# Fitting a minibinder to a Paenibacillus transglycosylase

The surface this binder covers on its target, a transglycosylase from Paenibacillus, runs from an N-terminal loop, across strands rich in hydrophobic side chains, to a more polar helical region. The binder is a 73-residue miniprotein. All structures and changes in binding here are computed, not measured.

Target sequence: MNGMPVKCDNCKGGFHIFVQHRRLEDSIEETYFECPYCQQHYPSFYTDTAVREKQRSITKLRERFDALKNPAKRDVLQERIEREQAEVKVLMDELKLKYKPV

Starting binder sequence: SLKAYVLEYEGFFYALVSASETTVTFLSSDGKAYLIFDKRTGRWFYYDIKTGKVKPLPKDFSDDDLRRFFRLQ

Structure prediction before any mutation:
Amino acid sequence: MNGMPVKCDNCKGGFHIFVQHRRLEDSIEETYFECPYCQQHYPSFYTDTAVREKQRSITKLRERFDALKNPAKRDVLQERIEREQAEVKVLMDELKLKYKPV
Amino acid sequence: SLKAYVLEYEGFFYALVSASETTVTFLSSDGKAYLIFDKRTGRWFYYDIKTGKVKPLPKDFSDDDLRRFFRLQ
């Protein structure tokens, strides 16, 4: 996939984003990219085991929802999905506050 | 700012991974999906990487900050 380069906030160099992953500590993973010219670091988000497990659960719940016909059961399942989605957002926001560099 | 653009959709965060004259692409936090903005139509699409299936997002999906950001490119 070739696209327009983005411009680095720091050195103004144009580059194509190459998303990378690294483990920080315990189960914490950082998703990021870097400018290849000045090495300016651009963190995107952080996940841990709890986040990844909830995301897998959301995926399974959505598959069940897509197959489910009964409207009342679909409404109940949708509320559960939305609750899990809100919890993931809270967990990921907390990780960002803890691990994002200044 | 290039630092700013992470989207949230249906329990996943999506990070900017590429931009072109016609599209902007974001990768999900679990690496299994893209969100793709079509600059020509102003519409968002969900792309499942494993299956290759594409579906449009609702027309009311909010993206005001993203639209401002990419007008400067």
């Amino acid at each position: 996939m070739n696209g327009m380069p983005v411009k680095c906030d720091n050195c103004k160099g144009g580059f194509h984003i190459f998303v990378q992953h690294r483990r920080l500590e315990d189960s914490i993973e950082e998703t990021y990219f870097e400018c290849p010219y000045c090495q300016q670091h651009y963190p995107s988000f952080y996940t841990d085991t709890a986040v990844r497990e909830k995301q897998r659960s959301i995926t399974k719940l959505r598959e069940r929802f897509d197959a489910l016909k009964n409207p009342a059961k679909r409404d109940v399942l949708q509320e559960r999905i939305e609750r899990e989605q809100a919890e993931v957002k809270v967990l990921m926001d907390e990780l960002k506050l803890k691990y994002k560099p200044v | 700012s290039l630092k700013a653009y992470v989207l949230e959709y249906e329990g996943f965060f999506y990070a900017l991974v590429s931009a072109s004259e016609t599209t902007v692409t974001f990768l999900s936090s679990d690496g299994k999906a893209y969100l793709i903005f079509d600059k020509r139509t102003g519409r968002w699409f969900y792309y499942d990487i494993k299956t290759g299936k594409v579906k449009p997002l609702p027309k009311d999906f909010s993206d005001d900050d993203l639209r401002r950001f990419f007008r400067l490119q």

At the start, binder L2 nestles among target V6, K7, F15, F33 and Y42. The binder's second strand spans the site, with F13 against target F45 and M92 near one end and A19 hydrogen-bonded to target M4 at the other. Each round mutates the running best, initially this starting design.

## The second strand and nearby loops

Q: What does A19E, on the binder's second strand, do?

A: Predicted binding is about the same, and the starting design stays. Glutamate makes the same backbone-to-backbone hydrogen bond with target M4 as alanine. That bond needs no particular side chain, which probably explains the tolerance.

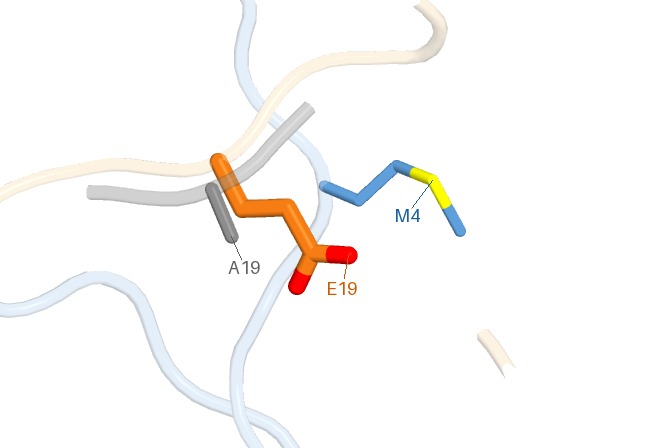
A19E beside target M4, with the old side chain in gray, the new one in orange and the target in blue. Here and below, any dashes link polar atoms that lie close in one sampled model; the text follows the consensus of the predictions, so the two can differ.

Q: How does V17L/S29L fare, with one leucine on the second strand and another in a loop?

A: It is predicted to bind worse and is dropped. Binder V17 had rested on target V19, while S29 touched target F45 and hydrogen-bonded to Q55. The variant cannot be placed reliably. Leucine adds bulk at both sites and lacks serine's hydroxyl, so either mutation could be responsible.

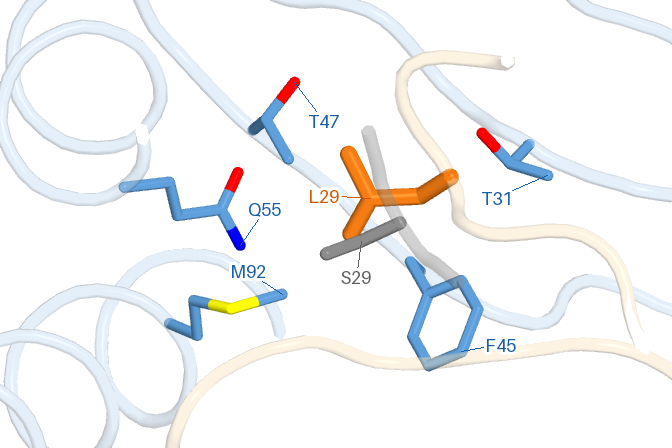
S29L with target T31, F45, T47, Q55 and M92.

Q: What happens when F13R/V17D puts two charges on the second strand?

A: The modelled interface improves, making this the running best. Binder R13 keeps phenylalanine's contacts with target F45 and M92 and adds a salt bridge to D93, though it lies near the like-charged K89. Binder D17 only grazes target I17 and V19, and binder A4 gains contact with target S44. The salt bridge may help, as may removing valine, but this round cannot separate them.

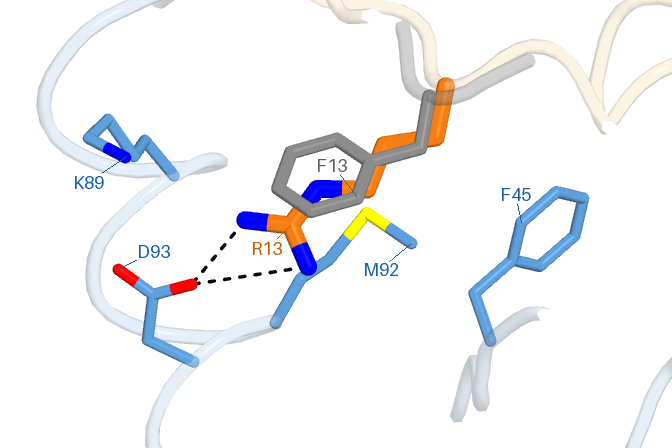
F13R with target F45, K89, M92 and D93.

Q: What about S1H/A15Y/A19V, which enlarges the first residue and two strand alanines?

A: The predicted effect is negative, and none is kept. Previously binder S1 brushed target D9, A15 sat against target F45, and A19 bonded to the backbone of target M4. No dependable pose emerges for the variant. Tyrosine may be too large for the space beside F45, though that is only an inference.

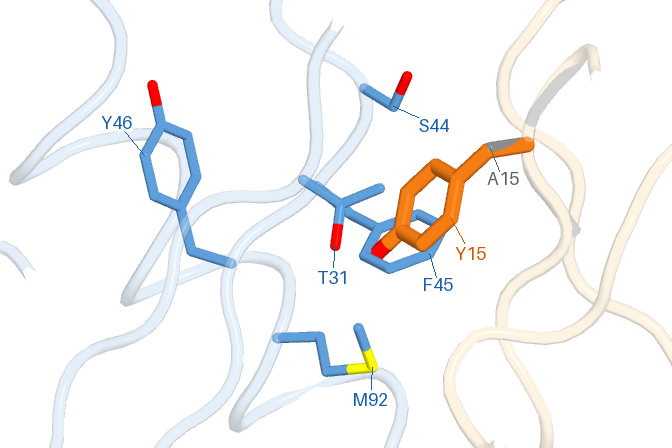
A15Y laid onto the earlier design's pose, near target T31, S44, F45, Y46 and M92.

Q: What comes of reversing a charge with E10R, in the loop before the second strand?

A: The design is predicted to bind more tightly, and E10R is carried forward. Both residues make a backbone hydrogen bond to target Q85, but arginine puts a positive charge near target R62, which would normally be unfavorable. Elsewhere, binder E8 no longer sits near the like-charged target D93. That relief may contribute, but the contacts do not fully explain the gain.

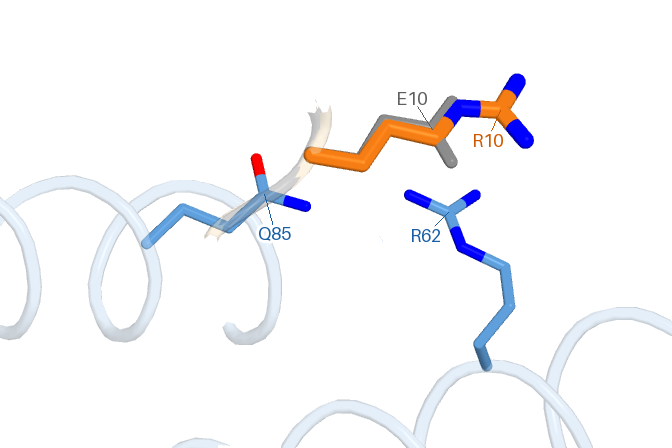
E10R with target R62 and Q85.

Q: How does the binder respond to A15K/E21K, with lysines in the second strand and the loop after it?

A: It is predicted to bind far worse, so the running best stands. Binder A15 had lain against target F45, while E21 had no stable contact by this stage. The variant's placement is uncertain. As with tyrosine, a large residue at position 15 is the likelier culprit, here also bringing charge to a hydrophobic patch.

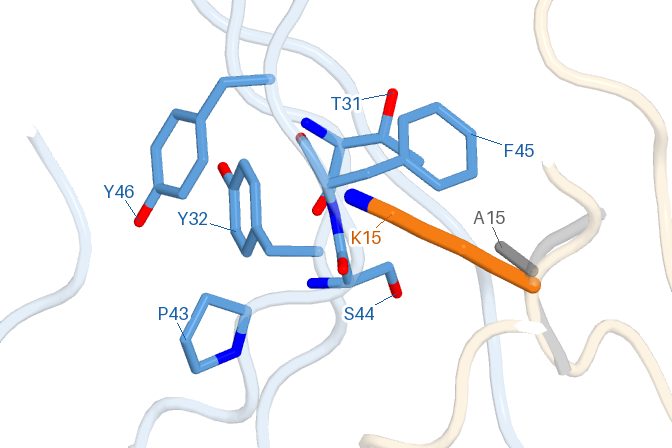
A15K laid onto the earlier design's pose, near target T31, Y32, P43, S44, F45 and Y46.

Q: What does R13Y/A19V/E21K do, changing both ends of the strand and the following loop?

A: The modelled interface improves greatly, and all three mutations join the running best. Binder Y13 covers target F45 and M92 with an aromatic ring, giving up both the salt bridge to D93 and the repulsion from K89. Binder E8 also loses a salt bridge to target K89.

Binder A19 had no steady contact going into this round, whereas V19 makes the backbone bond to target M4 and leans on target V6. Binder K21 only skims M4. Aromatic packing and valine's preference for strands are both plausible contributors, but neither is tested alone.

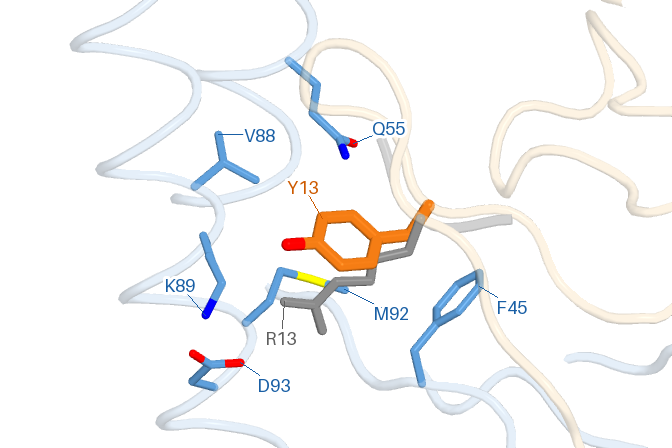
R13Y with target F45, Q55, V88, K89, M92 and D93.

## Beside the target's N-terminal segment

Q: What is the effect of S1R/V19L, at the binder's N-terminus and the end of its second strand?

A: Predicted binding hardly moves, and the pair is not kept. Binder R1 grazes target D9 just as serine did. Binder L19 retains the backbone bond to target M4 and the contact with target V6, so either hydrophobic residue seems to serve.

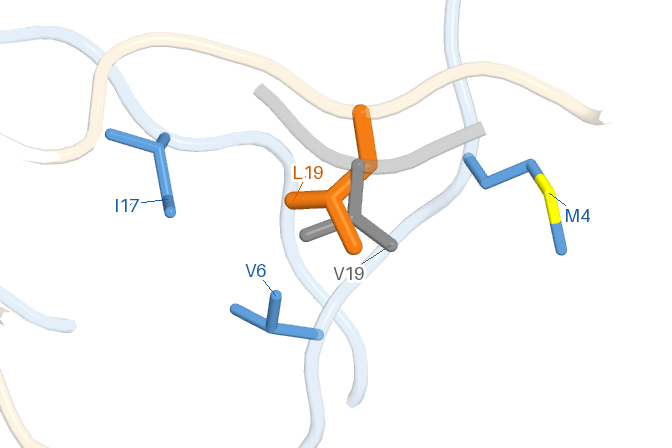
V19L with target M4, V6 and I17.

Q: And S20D, in the loop just past that strand?

A: This variant is predicted to bind much more weakly and is discarded. Serine lightly touched target N2, G3 and M4, and aspartate still brushes the latter two, but the binder shifts. Its A4 leaves target F33, Y42 and S44, while its Y5 meets F33 and Y42 and hydrogen-bonds to the backbone of target P43. Aspartate's charge or backbone preferences may disturb the loop, though the local contacts reveal no clear cause.

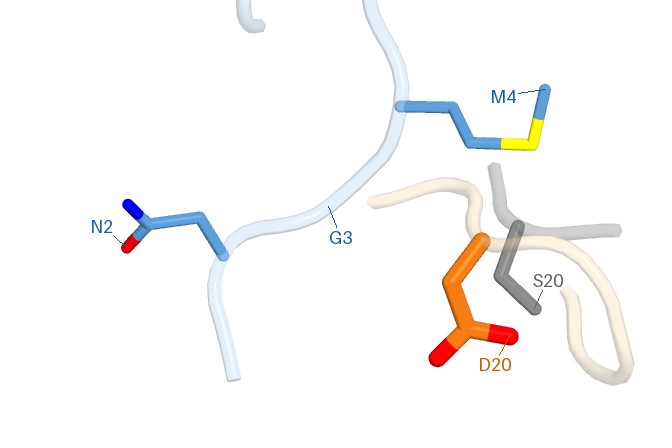
S20D with target N2, G3 and M4.

Q: What follows from S1N, at the binder's first residue?

A: The predicted effect is neutral, and serine stays. Asparagine makes fuller contact with target D9 than serine does. Chain ends are often mobile, which may be why the extra contact counts for little.

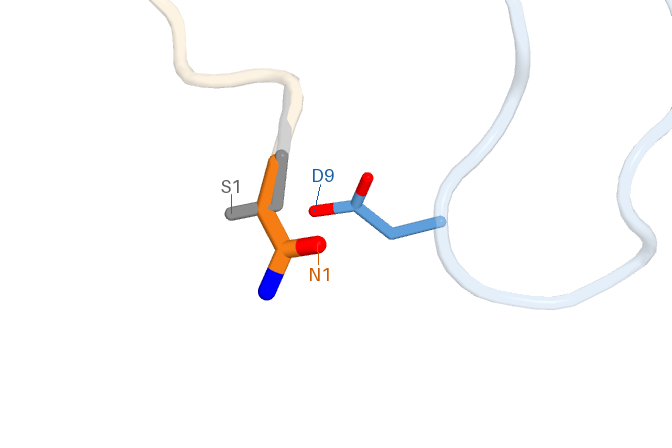
S1N beside target D9.

## The target's strands and flanking helices

Q: What happens when D17A/S29G trims a strand residue and a loop residue?

A: The design is predicted to bind better and becomes the running best. Binder D17, which had settled against target V19, gives way to an alanine that scarcely reaches target I17 and V19. Binder S29 had pressed on target F45, whereas glycine only skims F45 and H21. Binder A15 loses its F45 contact too. Smaller residues may ease crowding, or removing a charge from a hydrophobic surface may help, but neither mutation can claim the gain alone.

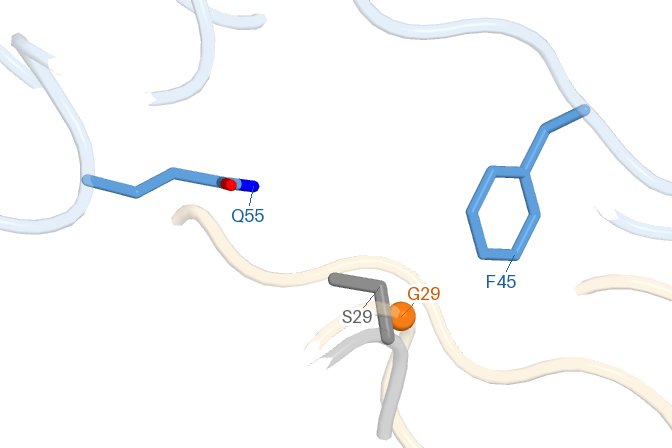
S29G with target F45 and Q55.

Q: How does K3G/G11N fare, adding a glycine to one loop and removing one from another?

A: The modelled interface deteriorates sharply, and both mutations are dropped. Binder G11 made a backbone hydrogen bond to target Q55, but N11 lies against target Q85 instead. Position 3 touches the target only lightly either way, yet neighboring A4 loses target F33, Y42 and S44. Glycine permits unusual backbone angles, so either mutation could reshape its loop.

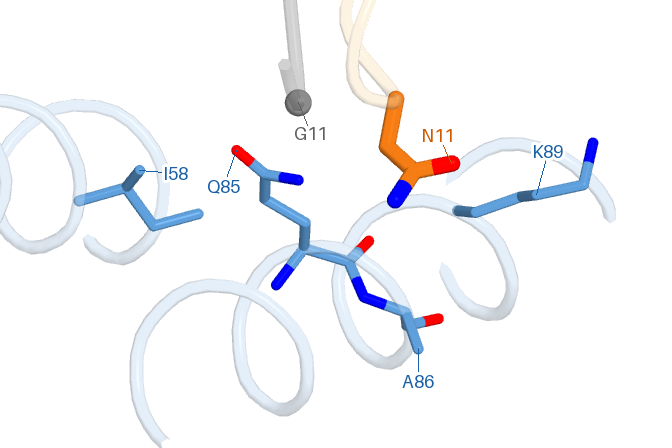
G11N with target I58, Q85, A86 and K89.

Q: What does L27Y do on the binder's third strand?

A: It is expected neither to help nor to hurt, so leucine remains. Both side chains rest on target V19. Binder A15 regains target F45, and the backbone of binder G29 hydrogen-bonds to target H21, but these additions bring no clear predicted benefit.

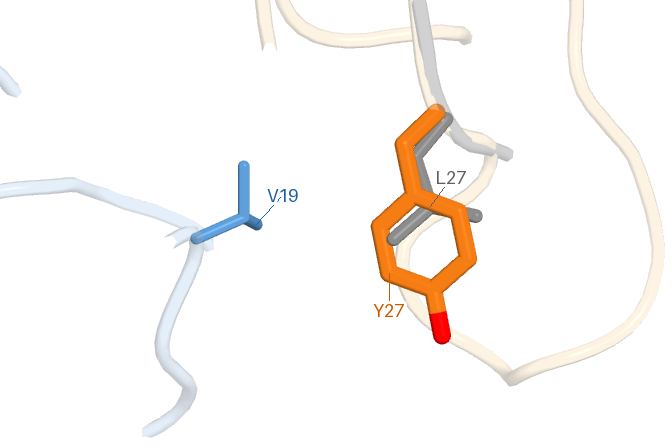
L27Y beside target V19.

Q: What about R10A/G11Q/Y13I, in the second strand and the loop leading into it?

A: The predicted effect is strongly negative, and the running best is unchanged. Binder R10 had contacted target R62 and Q85, G11 had bonded to target Q55, and Y13 had covered target F45 and M92. The variant has no trustworthy pose. Losing the long side chain, the glycine or the aromatic ring could each matter.

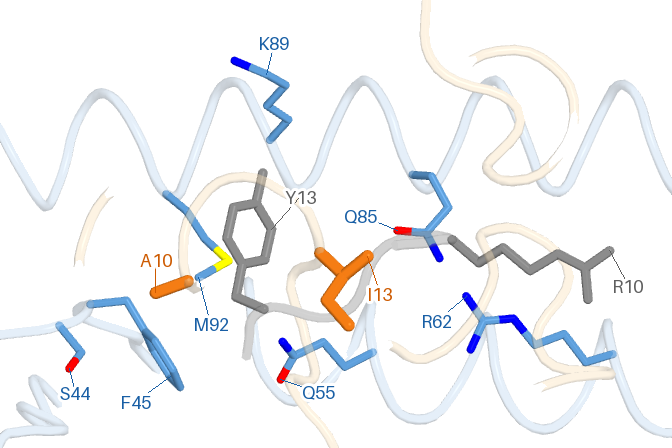
Y13I and R10A with target F45, Q55, R62, Q85, K89 and M92.

Q: How does R10W/A17V turn out, with tryptophan in that loop and valine on the strand?

A: It is predicted to bind far more weakly and is set aside. Binder W10 lies against target R62 and I81 but lacks the backbone bond to Q85. Binder V17 presses on target V19, which alanine barely reached, and binder A4 loses target F33. This round alone cannot divide the blame.

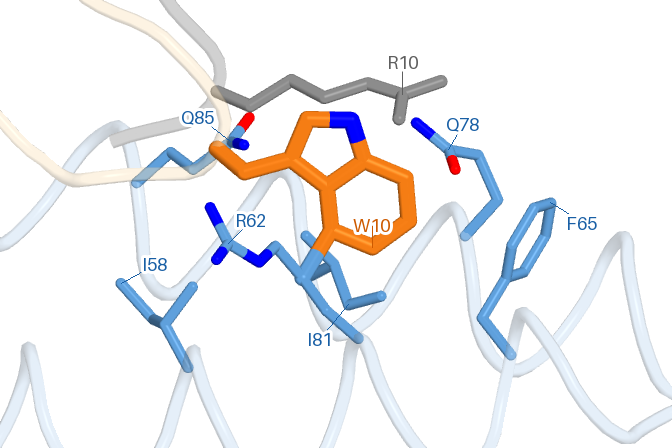
R10W with target I58, R62, F65, Q78, I81 and Q85.

Q: What does A17V do by itself?

A: It is expected to hurt a great deal, so alanine stays. Valine again makes fuller contact with target V19, while binder A4 loses target F33 and binder V6 loses target F45. The branched side chain may wedge the binder away from these other contacts. Since valine alone suffices for a large predicted loss, the previous round says little about tryptophan.

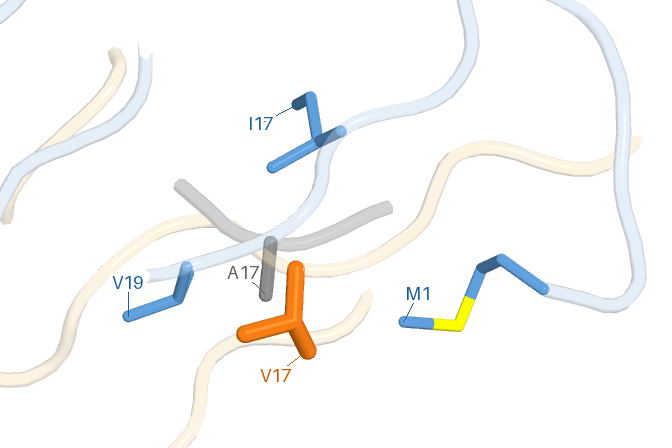
A17V with target M1, I17 and V19.

## The interface as a whole

The best design overall carries E10R/F13Y/V17A/A19V/E21K/S29G. It is predicted to bind far better than the starting design, and its interface is modelled with confidence.

Final binder sequence: SLKAYVLEYRGFYYALASVSKTTVTFLSGDGKAYLIFDKRTGRWFYYDIKTGKVKPLPKDFSDDDLRRFFRLQ

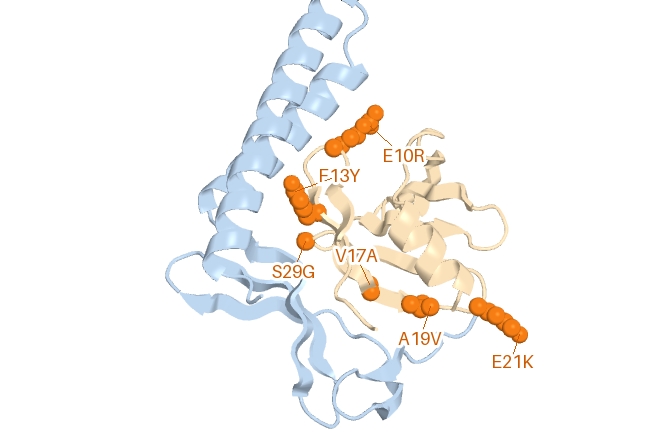
The final complex, with the target in pale blue, the binder in pale orange and the side chains that differ from the start as orange spheres.

The predictions favor a binder that covers the target's strands with hydrophobic side chains. Binder L2 and A4 share target F33 and Y42, binder V6 meets target S44 and F45, and binder L16 meets target I17, although none of these four positions was varied. At binder position 27, leucine and tyrosine serve about equally against target V19.

Toward the helices, the favored binder has arginine rather than glutamate at 10 and glycine at 11, with backbone bonds to target Q85 and Q55 respectively. Position 13 appears to need a side chain that spans target F45 and M92, with tyrosine in the best combination. At the other end, valine or leucine at 19 supports backbone pairing with target M4, while position 1 accepts several polar residues.

The predictions also favor small residues in places: alanine at binder position 17 and, on evidence from combined mutations only, alanine at 15 and glycine at 29. The clearest things to avoid are valine at 17 and aspartate at 20, each of which alone costs modelled packing elsewhere on the target's aromatic patch.